Shaping a minibinder for a YbjN domain-containing protein

The target is a YbjN domain-containing protein from Polyangiaceae, or possibly one domain of it: MDVETVRGWLERLDYEVKDEGPKTLRVFPRRPGAEALPPYFIQCSEHWLMLSLLPVLSSRIQPSPELPRRLLLLNRDMRIAKFAQGSGGEVVLCAELPTESLDFPEFADATERLVKYFHHYHDYLASP

The starting design is a 64-residue minibinder: MKPPSEMTDKEIIAIAETTDDPEIALQALKEALRRLDDSDDPETKDDAQRAIYIFGQREMEAAQ

Predicted structure:
Amino acid sequence: MDVETVRGWLERLDYEVKDEGPKTLRVFPRRPGAEALPPYFIQCSEHWLMLSLLPVLSSRIQPSPELPRRLLLLNRDMRIAKFAQGSGGEVVLCAELPTESLDFPEFADATERLVKYFHHYHDYLASP
Amino acid sequence: MKPPSEMTDKEIIAIAETTDDPEIALQALKEALRRLDDSDDPETKDDAQRAIYIFGQREMEAAQ
Repeated sequence: MDVETVRGWLERLDYEVKDEGPKTLRVFPRRPGAEALPPYFIQCSEHWLMLSLLPVLSSRIQPSPELPRRLLLLNRDMRIAKFAQGSGGEVVLCAELPTESLDFPEFADATERLVKYFHHYHDYLASP
Repeated sequence: MKPPSEMTDKEIIAIAETTDDPEIALQALKEALRRLDDSDDPETKDDAQRAIYIFGQREMEAAQ
């Protein structure tokens, strides 16, 4: 997928976009009053876009022993997006989109889902 | 090797880019996660975010 195409789509959705690497974009809400997001990255490859919010939880939060179970329950109920944990326990919320027939409405829907699921589920995941 | 708490932000990024030692990677990742939350310096937070992302990408690529 062409990085310039993805940049243009993000700008249509009113995000600020910066290069983070050759095929990686860093994504920011443009408006100061927009709801805060965790770090948001998009990696572009030939066959996949990977949209990632990482880390979902502050490292200051003591994770509940129930956190893995809660992640599994939410993964059952979400579409397009999934939670995962890295080796350091950090939580990612991500979507992998195949590029062959990807269009703006599909991309916009995936971005909207990541943002909405993050805001809906953050406090549940952060709870003791 | 010195502990990650004694490394500069750029040294942490270099570890993220190059290390093959999973224990070193994990310790450096945890330090980057700590700096992201604890620092008031925007440059430090930016470097921490970059390191965290690189660690995750390399981990995913290794699993492929």

All structures here are computed, and every effect on binding is a prediction, not a measurement.

The binder meets the target with its second and third helices. Helix 2 lies against loops, placing Leu33 and Leu36 on target Pro55, and Asp37 and Asp38 beside target Ser58 to Arg60. Helix 3 crosses the strands. Its Asp46 and Arg50 form salt bridges with target Arg26 and Glu20, while its Ile52, Tyr53 and Met60 rest on target Leu54, Phe41 and Met50. Each step changes the parent sequence, meaning the best design so far.

Tighter or looser predicted binding after K30R+M60R? Binder Lys30, on helix 2, has no lasting target contact, and Met60 leans on target Met50.

Result: Tighter, in the prediction, and both changes enter the parent sequence. Binder Arg30 also lacks a steady partner, while binder Arg60 still lies against target Met50. The contacts explain neither the gain nor which change supplies it.

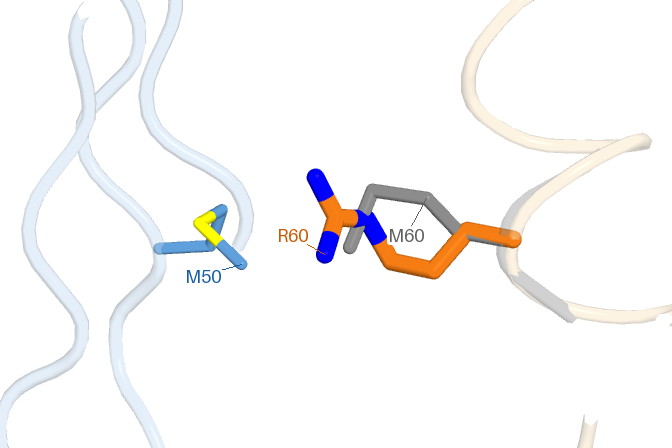
M60R beside target Met50, with the old side chain gray, the new one orange and target residues blue. The close-ups each come from a single predicted structure, whose polar contacts are dashed; some don't hold up in repeat predictions, and the text doesn't count them.

Weaker or stronger in the prediction: the binder with L33F? Its Leu33 sits against target Pro55 and Glu90, with a backbone hydrogen bond to target Ser59.

Result: Much weaker, as modelled, so leucine stays. The variant cannot be placed on the target with confidence, leaving it only a guess that the ring is too bulky.

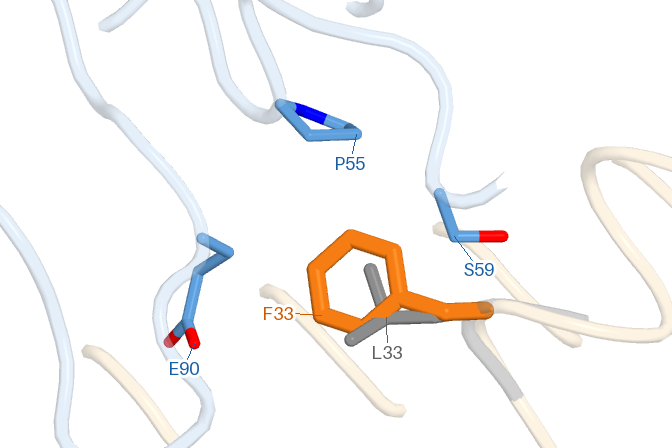
L33F, overlaid on the earlier pose, with target Pro55, Ser59 and Glu90.

R34L: keep or toss, binding-wise? Binder Arg34, on helix 2, only grazes target Ser59.

Result: Toss; predicted binding worsens sharply. No reliable pose emerges, and losing so faint a contact hardly explains the drop.

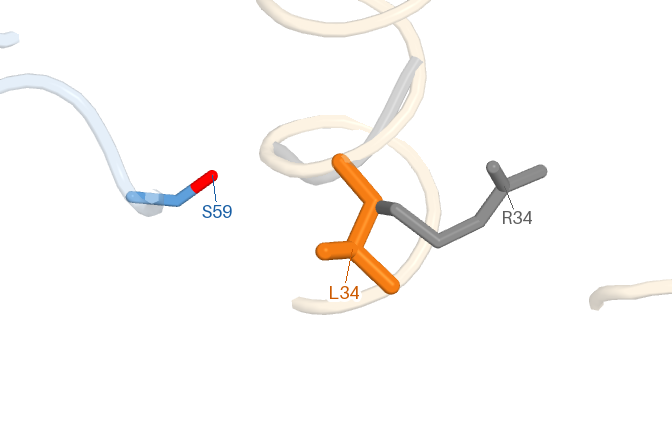
R34L near target Ser59.

Does Q49M hurt predicted binding? Binder Gln49, on helix 3, hydrogen-bonds to target Arg26 and rests against both that residue and target Pro39.

Result: No, it is predicted to help, and it joins the parent sequence. Met49 gives up the hydrogen bond but keeps both neighbours, and binder Tyr53 gains a hydrogen bond to target Gln43. A flexible nonpolar chain may better suit the proline ring and the arginine's hydrocarbon stem.

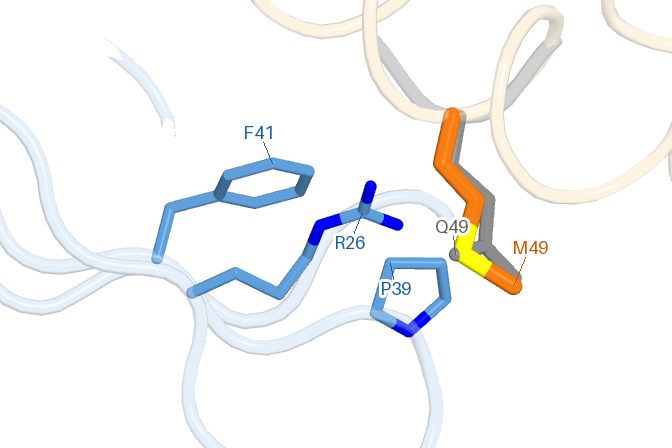
Q49M among target Arg26, Pro39 and Phe41.

Is L26R+G56W an improvement over the parent sequence? Binder Leu26, on helix 2, brushes target Ser87 and Gly88, while Gly56, on helix 3, makes no consistent contact.

Result: Yes, a large predicted improvement, and both changes are carried forward. Binder Arg26 remains peripheral, but Trp56 settles on target Leu54 and Val92 and hydrogen-bonds to target Ser52. Tryptophan offers a broad nonpolar face plus an NH donor, a plausible match for this mixed patch, although the two changes are not tested separately.

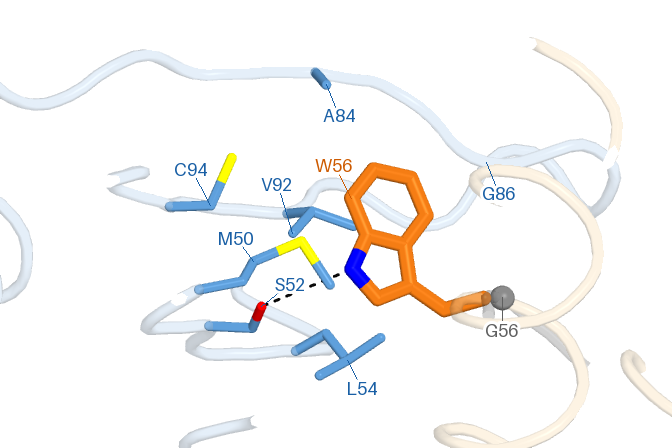
G56W with target Ser52, Leu54, Val92 and their neighbours.

Is L29F+D38L predicted to bind more weakly than the parent sequence, or more strongly? On binder helix 2, Leu29 touches target Gly88 and Asp38 forms a salt bridge with target Arg60.

Result: Much more weakly, the prediction says, so the pair is dropped. Phe29 lies against target Glu90, Leu38 meets target Arg60 without a charge to offer, and binder Leu33 loses its backbone hydrogen bond. The missing salt bridge or a nudged helix could be responsible.

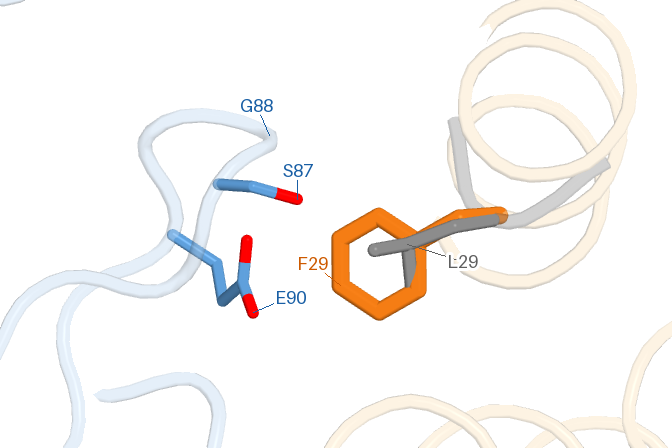
L29F beside target Ser87, Gly88 and Glu90.

Tighter or looser predicted binding after D37N+W56V? Binder Asp37 hydrogen-bonds to target Ser58 and Ser59 and, through its backbone, to target Arg60. Binder Trp56 engages target Ser52, Leu54 and Val92.

Result: Far looser, as modelled, and neither change is kept. The binder adopts a different pose, with Asn37 at target Gln43 and Cys44, and Val56 on target Pro39 and Phe41. Altering contacts on both helices at once may undermine the original arrangement.

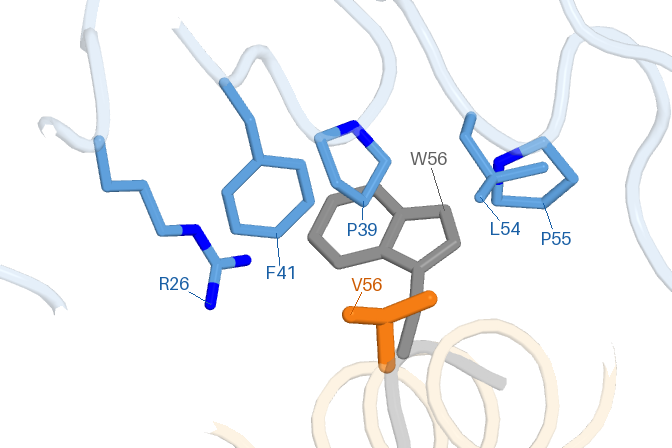
W56V near target Pro39 and Phe41, with the old binder overlaid on the new pose.

Weaker or stronger, as modelled: the binder with L33P+R34I? Its Leu33 nestles against target Pro55 and Glu90, and its Arg34 skims target Ser59.

Result: Much weaker in the prediction, so the parent sequence stands. Pro33 retains the backbone bond to target Ser59 but loses leucine's packing, while Ile34 stays marginal. Proline also tends to distort helices, which may add to the cost.

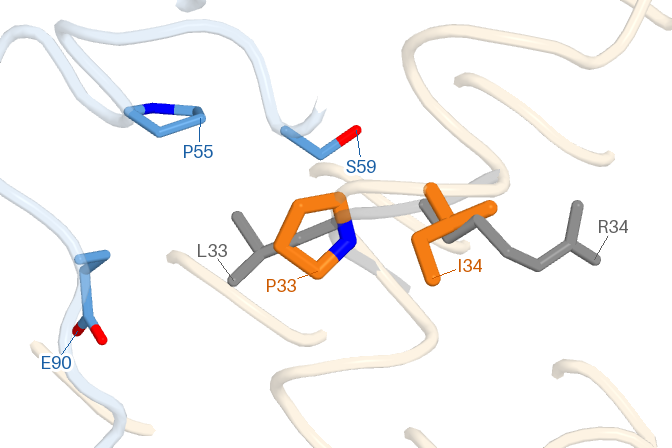
L33P+R34I facing target Pro55, Ser59 and Glu90.

R50K+R60K: keep or toss? On helix 3, binder Arg50 pairs with target Glu20, and binder Arg60 by now forms a salt bridge with target Glu96, near the like charge of target Lys82.

Result: Either. Predicted binding is about the same, and the arginines stay. Lys50 touches target Glu20 without the salt bridge, while Lys60 keeps its bridge and adds contact with target Met50. The Glu20 bridge may be dispensable, or its loss may be offset.

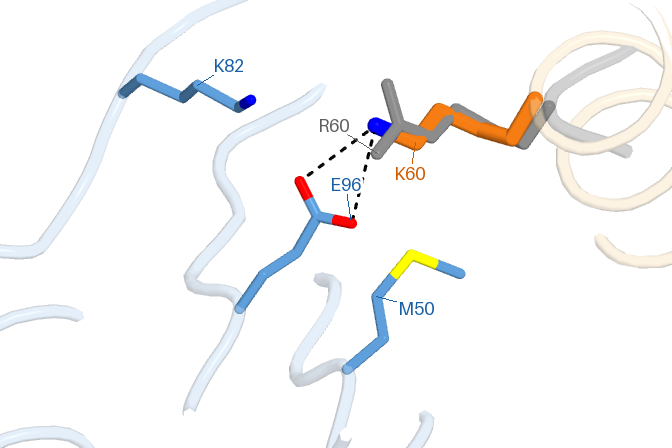
R60K among target Met50, Lys82 and Glu96.

Does L33F hurt computed binding in the present parent sequence? Binder Leu33 still contacts target Pro55 and Glu90, its backbone bonded to target Ser59.

Result: Yes, predicted binding suffers badly, and the change is rejected again. Phe33 reaches both packing partners, but the backbone bond disappears and binder Leu29 leaves target Gly88. The larger ring probably pushes helix 2 off its seat.

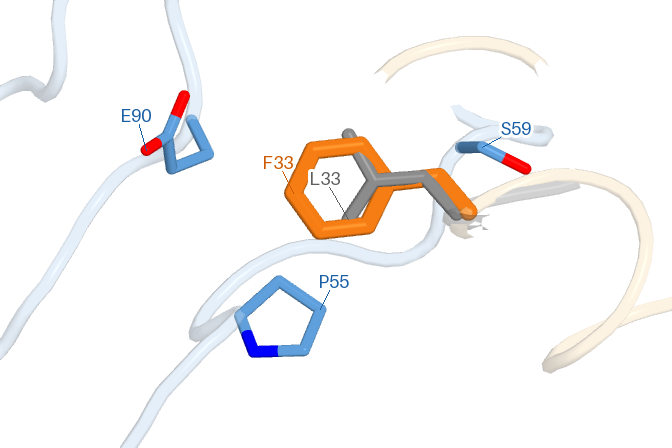
L33F beside target Pro55, Ser59 and Glu90.

Is D37S an improvement over the parent sequence? Binder Asp37 both touches and hydrogen-bonds to the target loop from Ser58 to Arg60.

Result: No, it is predicted to be on par, and Asp37 remains. Ser37 loses the contacts with target Arg60 but preserves the bonds to both target serines. Serine's small hydrogen-bonding side chain seems sufficient, even without a negative charge.

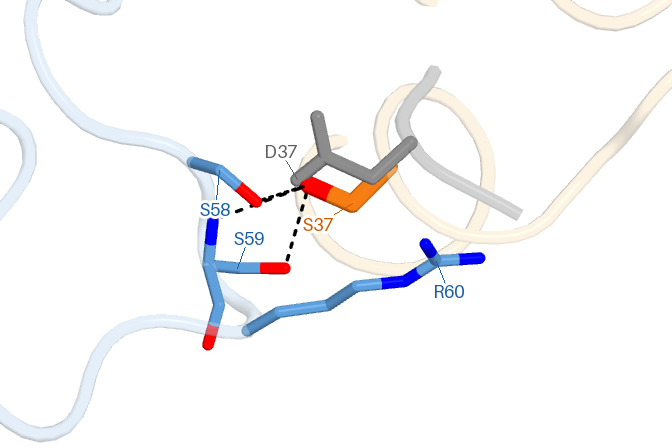
D37S against target Ser58, Ser59 and Arg60.

Is L33E+R34S expected to bind more weakly or more strongly? Binder Leu33 rests on target Pro55 and Glu90, whereas Arg34 scarcely reaches target Ser59.

Result: Far more weakly, by computation, so both are discarded. Neither new residue makes more than glancing contact, and binder Trp56 loses its bond to target Ser52. Glutamate likely covers the proline poorly and may be repelled by target Glu90, though R34S could contribute too.

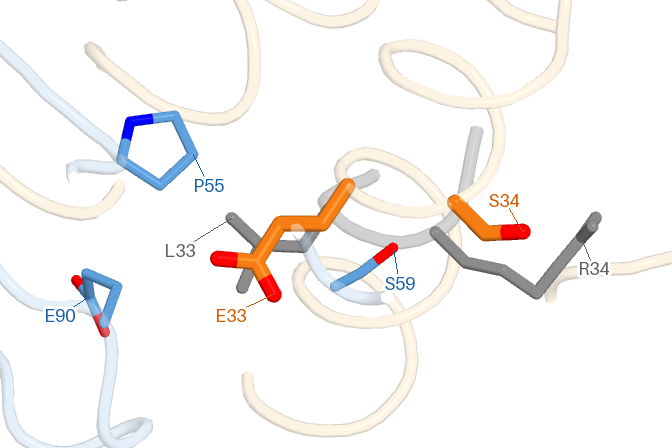
L33E+R34S near target Pro55, Ser59 and Glu90.

Tighter or looser modelled binding after M49Q+W56V? Binder Met49 lies on target Arg26 and Pro39, and Trp56 spans target Ser52, Leu54 and Val92.

Result: Predicted binding is much looser, and the parent sequence holds. Gln49 regains its hydrogen bond to target Arg26. Val56 touches target Leu54 and Glu90 but misses Ser52 and Val92. Undoing an earlier gain probably costs something, and valine looks too short to stand in for tryptophan.

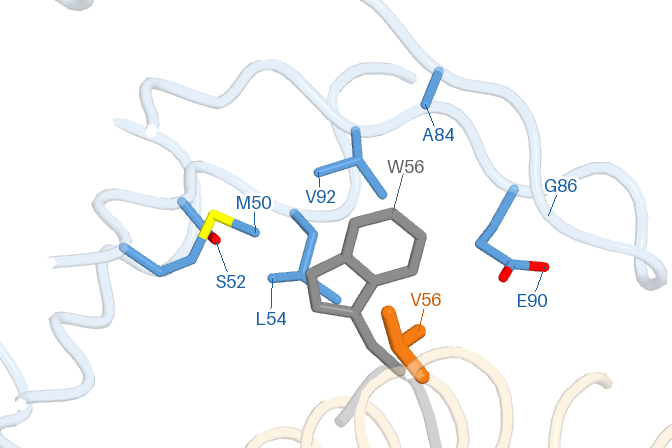
W56V with target Ser52, Leu54, Glu90, Val92 and nearby residues.

Weaker or stronger in the prediction: the binder with Y53Q+W56F? Its Tyr53 rests on target Thr24 and Phe41 and bonds to target Gln43. Its Trp56 covers target Leu54 and Val92 and bonds to target Ser52.

Result: Weaker, as modelled, so neither is adopted. Both replacements keep the packing, and Phe56 adds target Met50, but both hydrogen bonds vanish. Binder Glu59 also loses some contact with target Ser87. Packing alone may not make up for these losses.

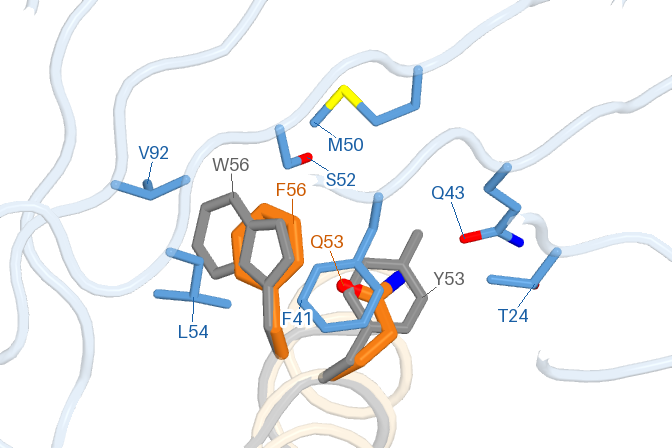
Y53Q+W56F across target Thr24, Phe41, Gln43, Ser52, Leu54 and Val92.

L29W+Q57S: keep or toss, binding-wise? Binder Leu29 touches target Gly88, and Gln57, on helix 3, leans on target Gln43.

Result: Toss; computed binding worsens. Trp29 spreads over target Gly86 to Gly88 and hydrogen-bonds to target Glu90, while Ser57 bonds to target Gln43. Yet binder Leu33 loses its backbone bond, as it does in the Phe29 variant. Bulk at position 29 may buy local contacts at the expense of the helix's fit.

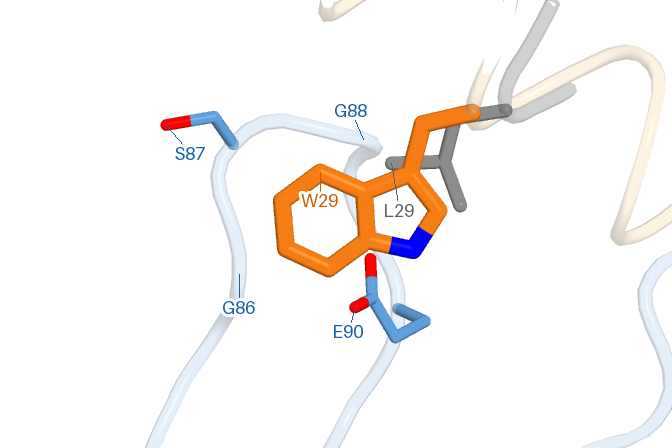
L29W along target Gly86, Ser87, Gly88 and Glu90.

Does R60K alone hurt modelled binding? Binder Arg60 pairs with target Glu96, close to target Lys82.

Result: No, predicted binding is essentially unchanged, and arginine is retained. Lys60 preserves the salt bridge and touches target Met50, suggesting that either long, positive side chain serves.

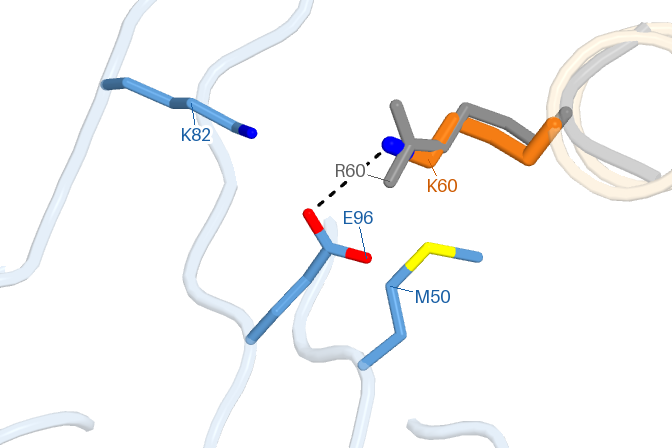
R60K beside target Met50, Lys82 and Glu96.

Is D37N+M49Q an improvement over the parent sequence? Binder Asp37 holds the target's Ser58 to Arg60 loop, and Met49 covers target Arg26 and Pro39.

Result: No, it is a large predicted setback and is set aside. Asn37 hydrogen-bonds to target Ser58 and Arg60 but no longer to Ser59, and binder Asp38 loses its salt bridge. Gln49 again bonds to target Arg26. Rearranged loop contacts may compound the loss of methionine.

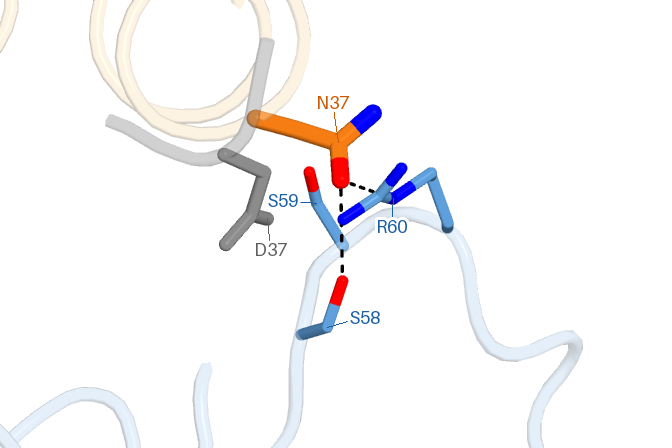
D37N facing target Ser58, Ser59 and Arg60.

Is L33K+D38L predicted to bind more weakly or more strongly? Binder Leu33 engages target Pro55, Ser59 and Glu90, and Asp38 pairs with target Arg60.

Result: Much weaker binding is expected, so the pair is left out. Lys33 trades leucine's contacts for a hydrogen bond to the backbone of target Gly88, and Leu38 hardly meets target Arg60. Helix 2 loses both a nonpolar contact and a salt bridge, either of which could matter.

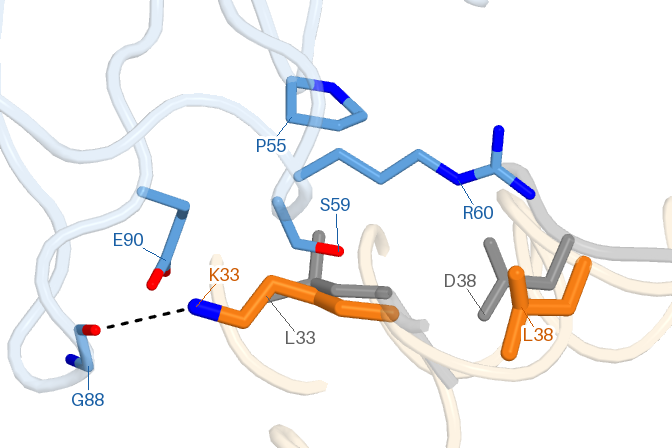
L33K+D38L with target Pro55, Ser59, Arg60, Gly88 and Glu90.

Tighter or looser computed binding after R30V+Y53Q? Binder Arg30 just brushes target Gly88, while Tyr53 lies on target Thr24 and Phe41 and bonds to target Gln43.

Result: Neither, really, in the prediction, so the parent sequence is unchanged. Val30 remains at the fringe, and Gln53 keeps the packing without the hydrogen bond. This tolerance hints that W56F drives the earlier loss with Y53Q+W56F.

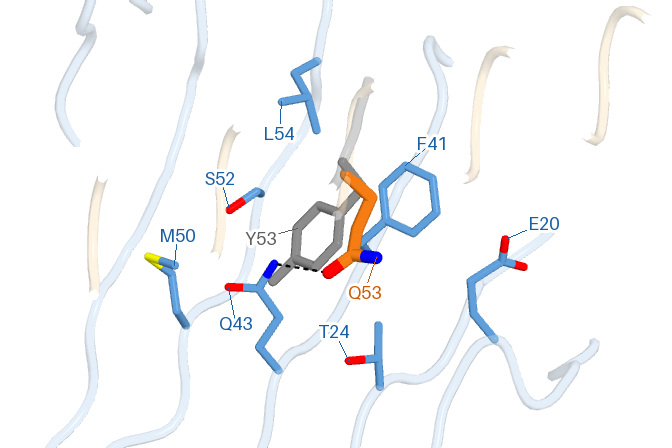
Y53Q with target Thr24, Phe41, Gln43 and surrounding residues.

The best design overall carries L26R+K30R+Q49M+G56W+M60R and is predicted to bind far better than the start: MKPPSEMTDKEIIAIAETTDDPEIARQALREALRRLDDSDDPETKDDAMRAIYIFWQREREAAQ

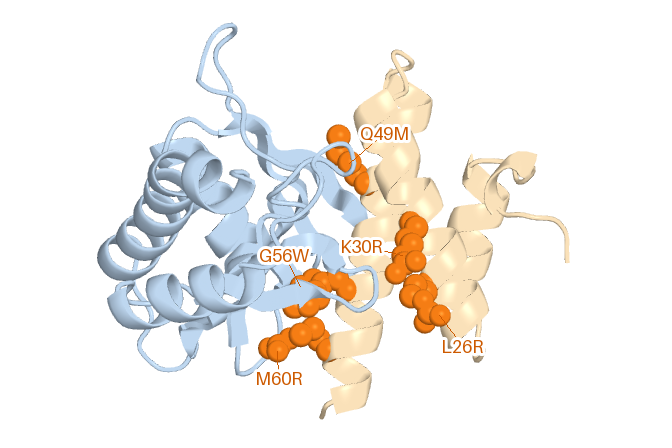
The final complex, with the target pale blue, the binder pale orange and side chains that differ from the start as orange spheres.

What does this target want from a binder? Over the strands, the predictions favor methionine at binder position 49, against target Arg26 and Pro39, and designs with tryptophan at 56, covering target Leu54 and Val92 while bonding to Ser52. Binder position 60 accepts arginine or lysine opposite target Glu96, and position 53 appears to accept tyrosine or glutamine.

Along the loops, the predictions favor leucine at binder position 33, on target Pro55, and aspartate or serine at 37, bonding to target Ser58 and Ser59. They also favor keeping binder Arg34, for reasons the contacts leave unclear. Paired changes support, less directly, binder Leu29 and the salt bridge from Asp38 to target Arg60. The designs to avoid, on these predictions, put an aromatic, charged or proline residue at 33, a large ring at 29, or a smaller side chain at 56.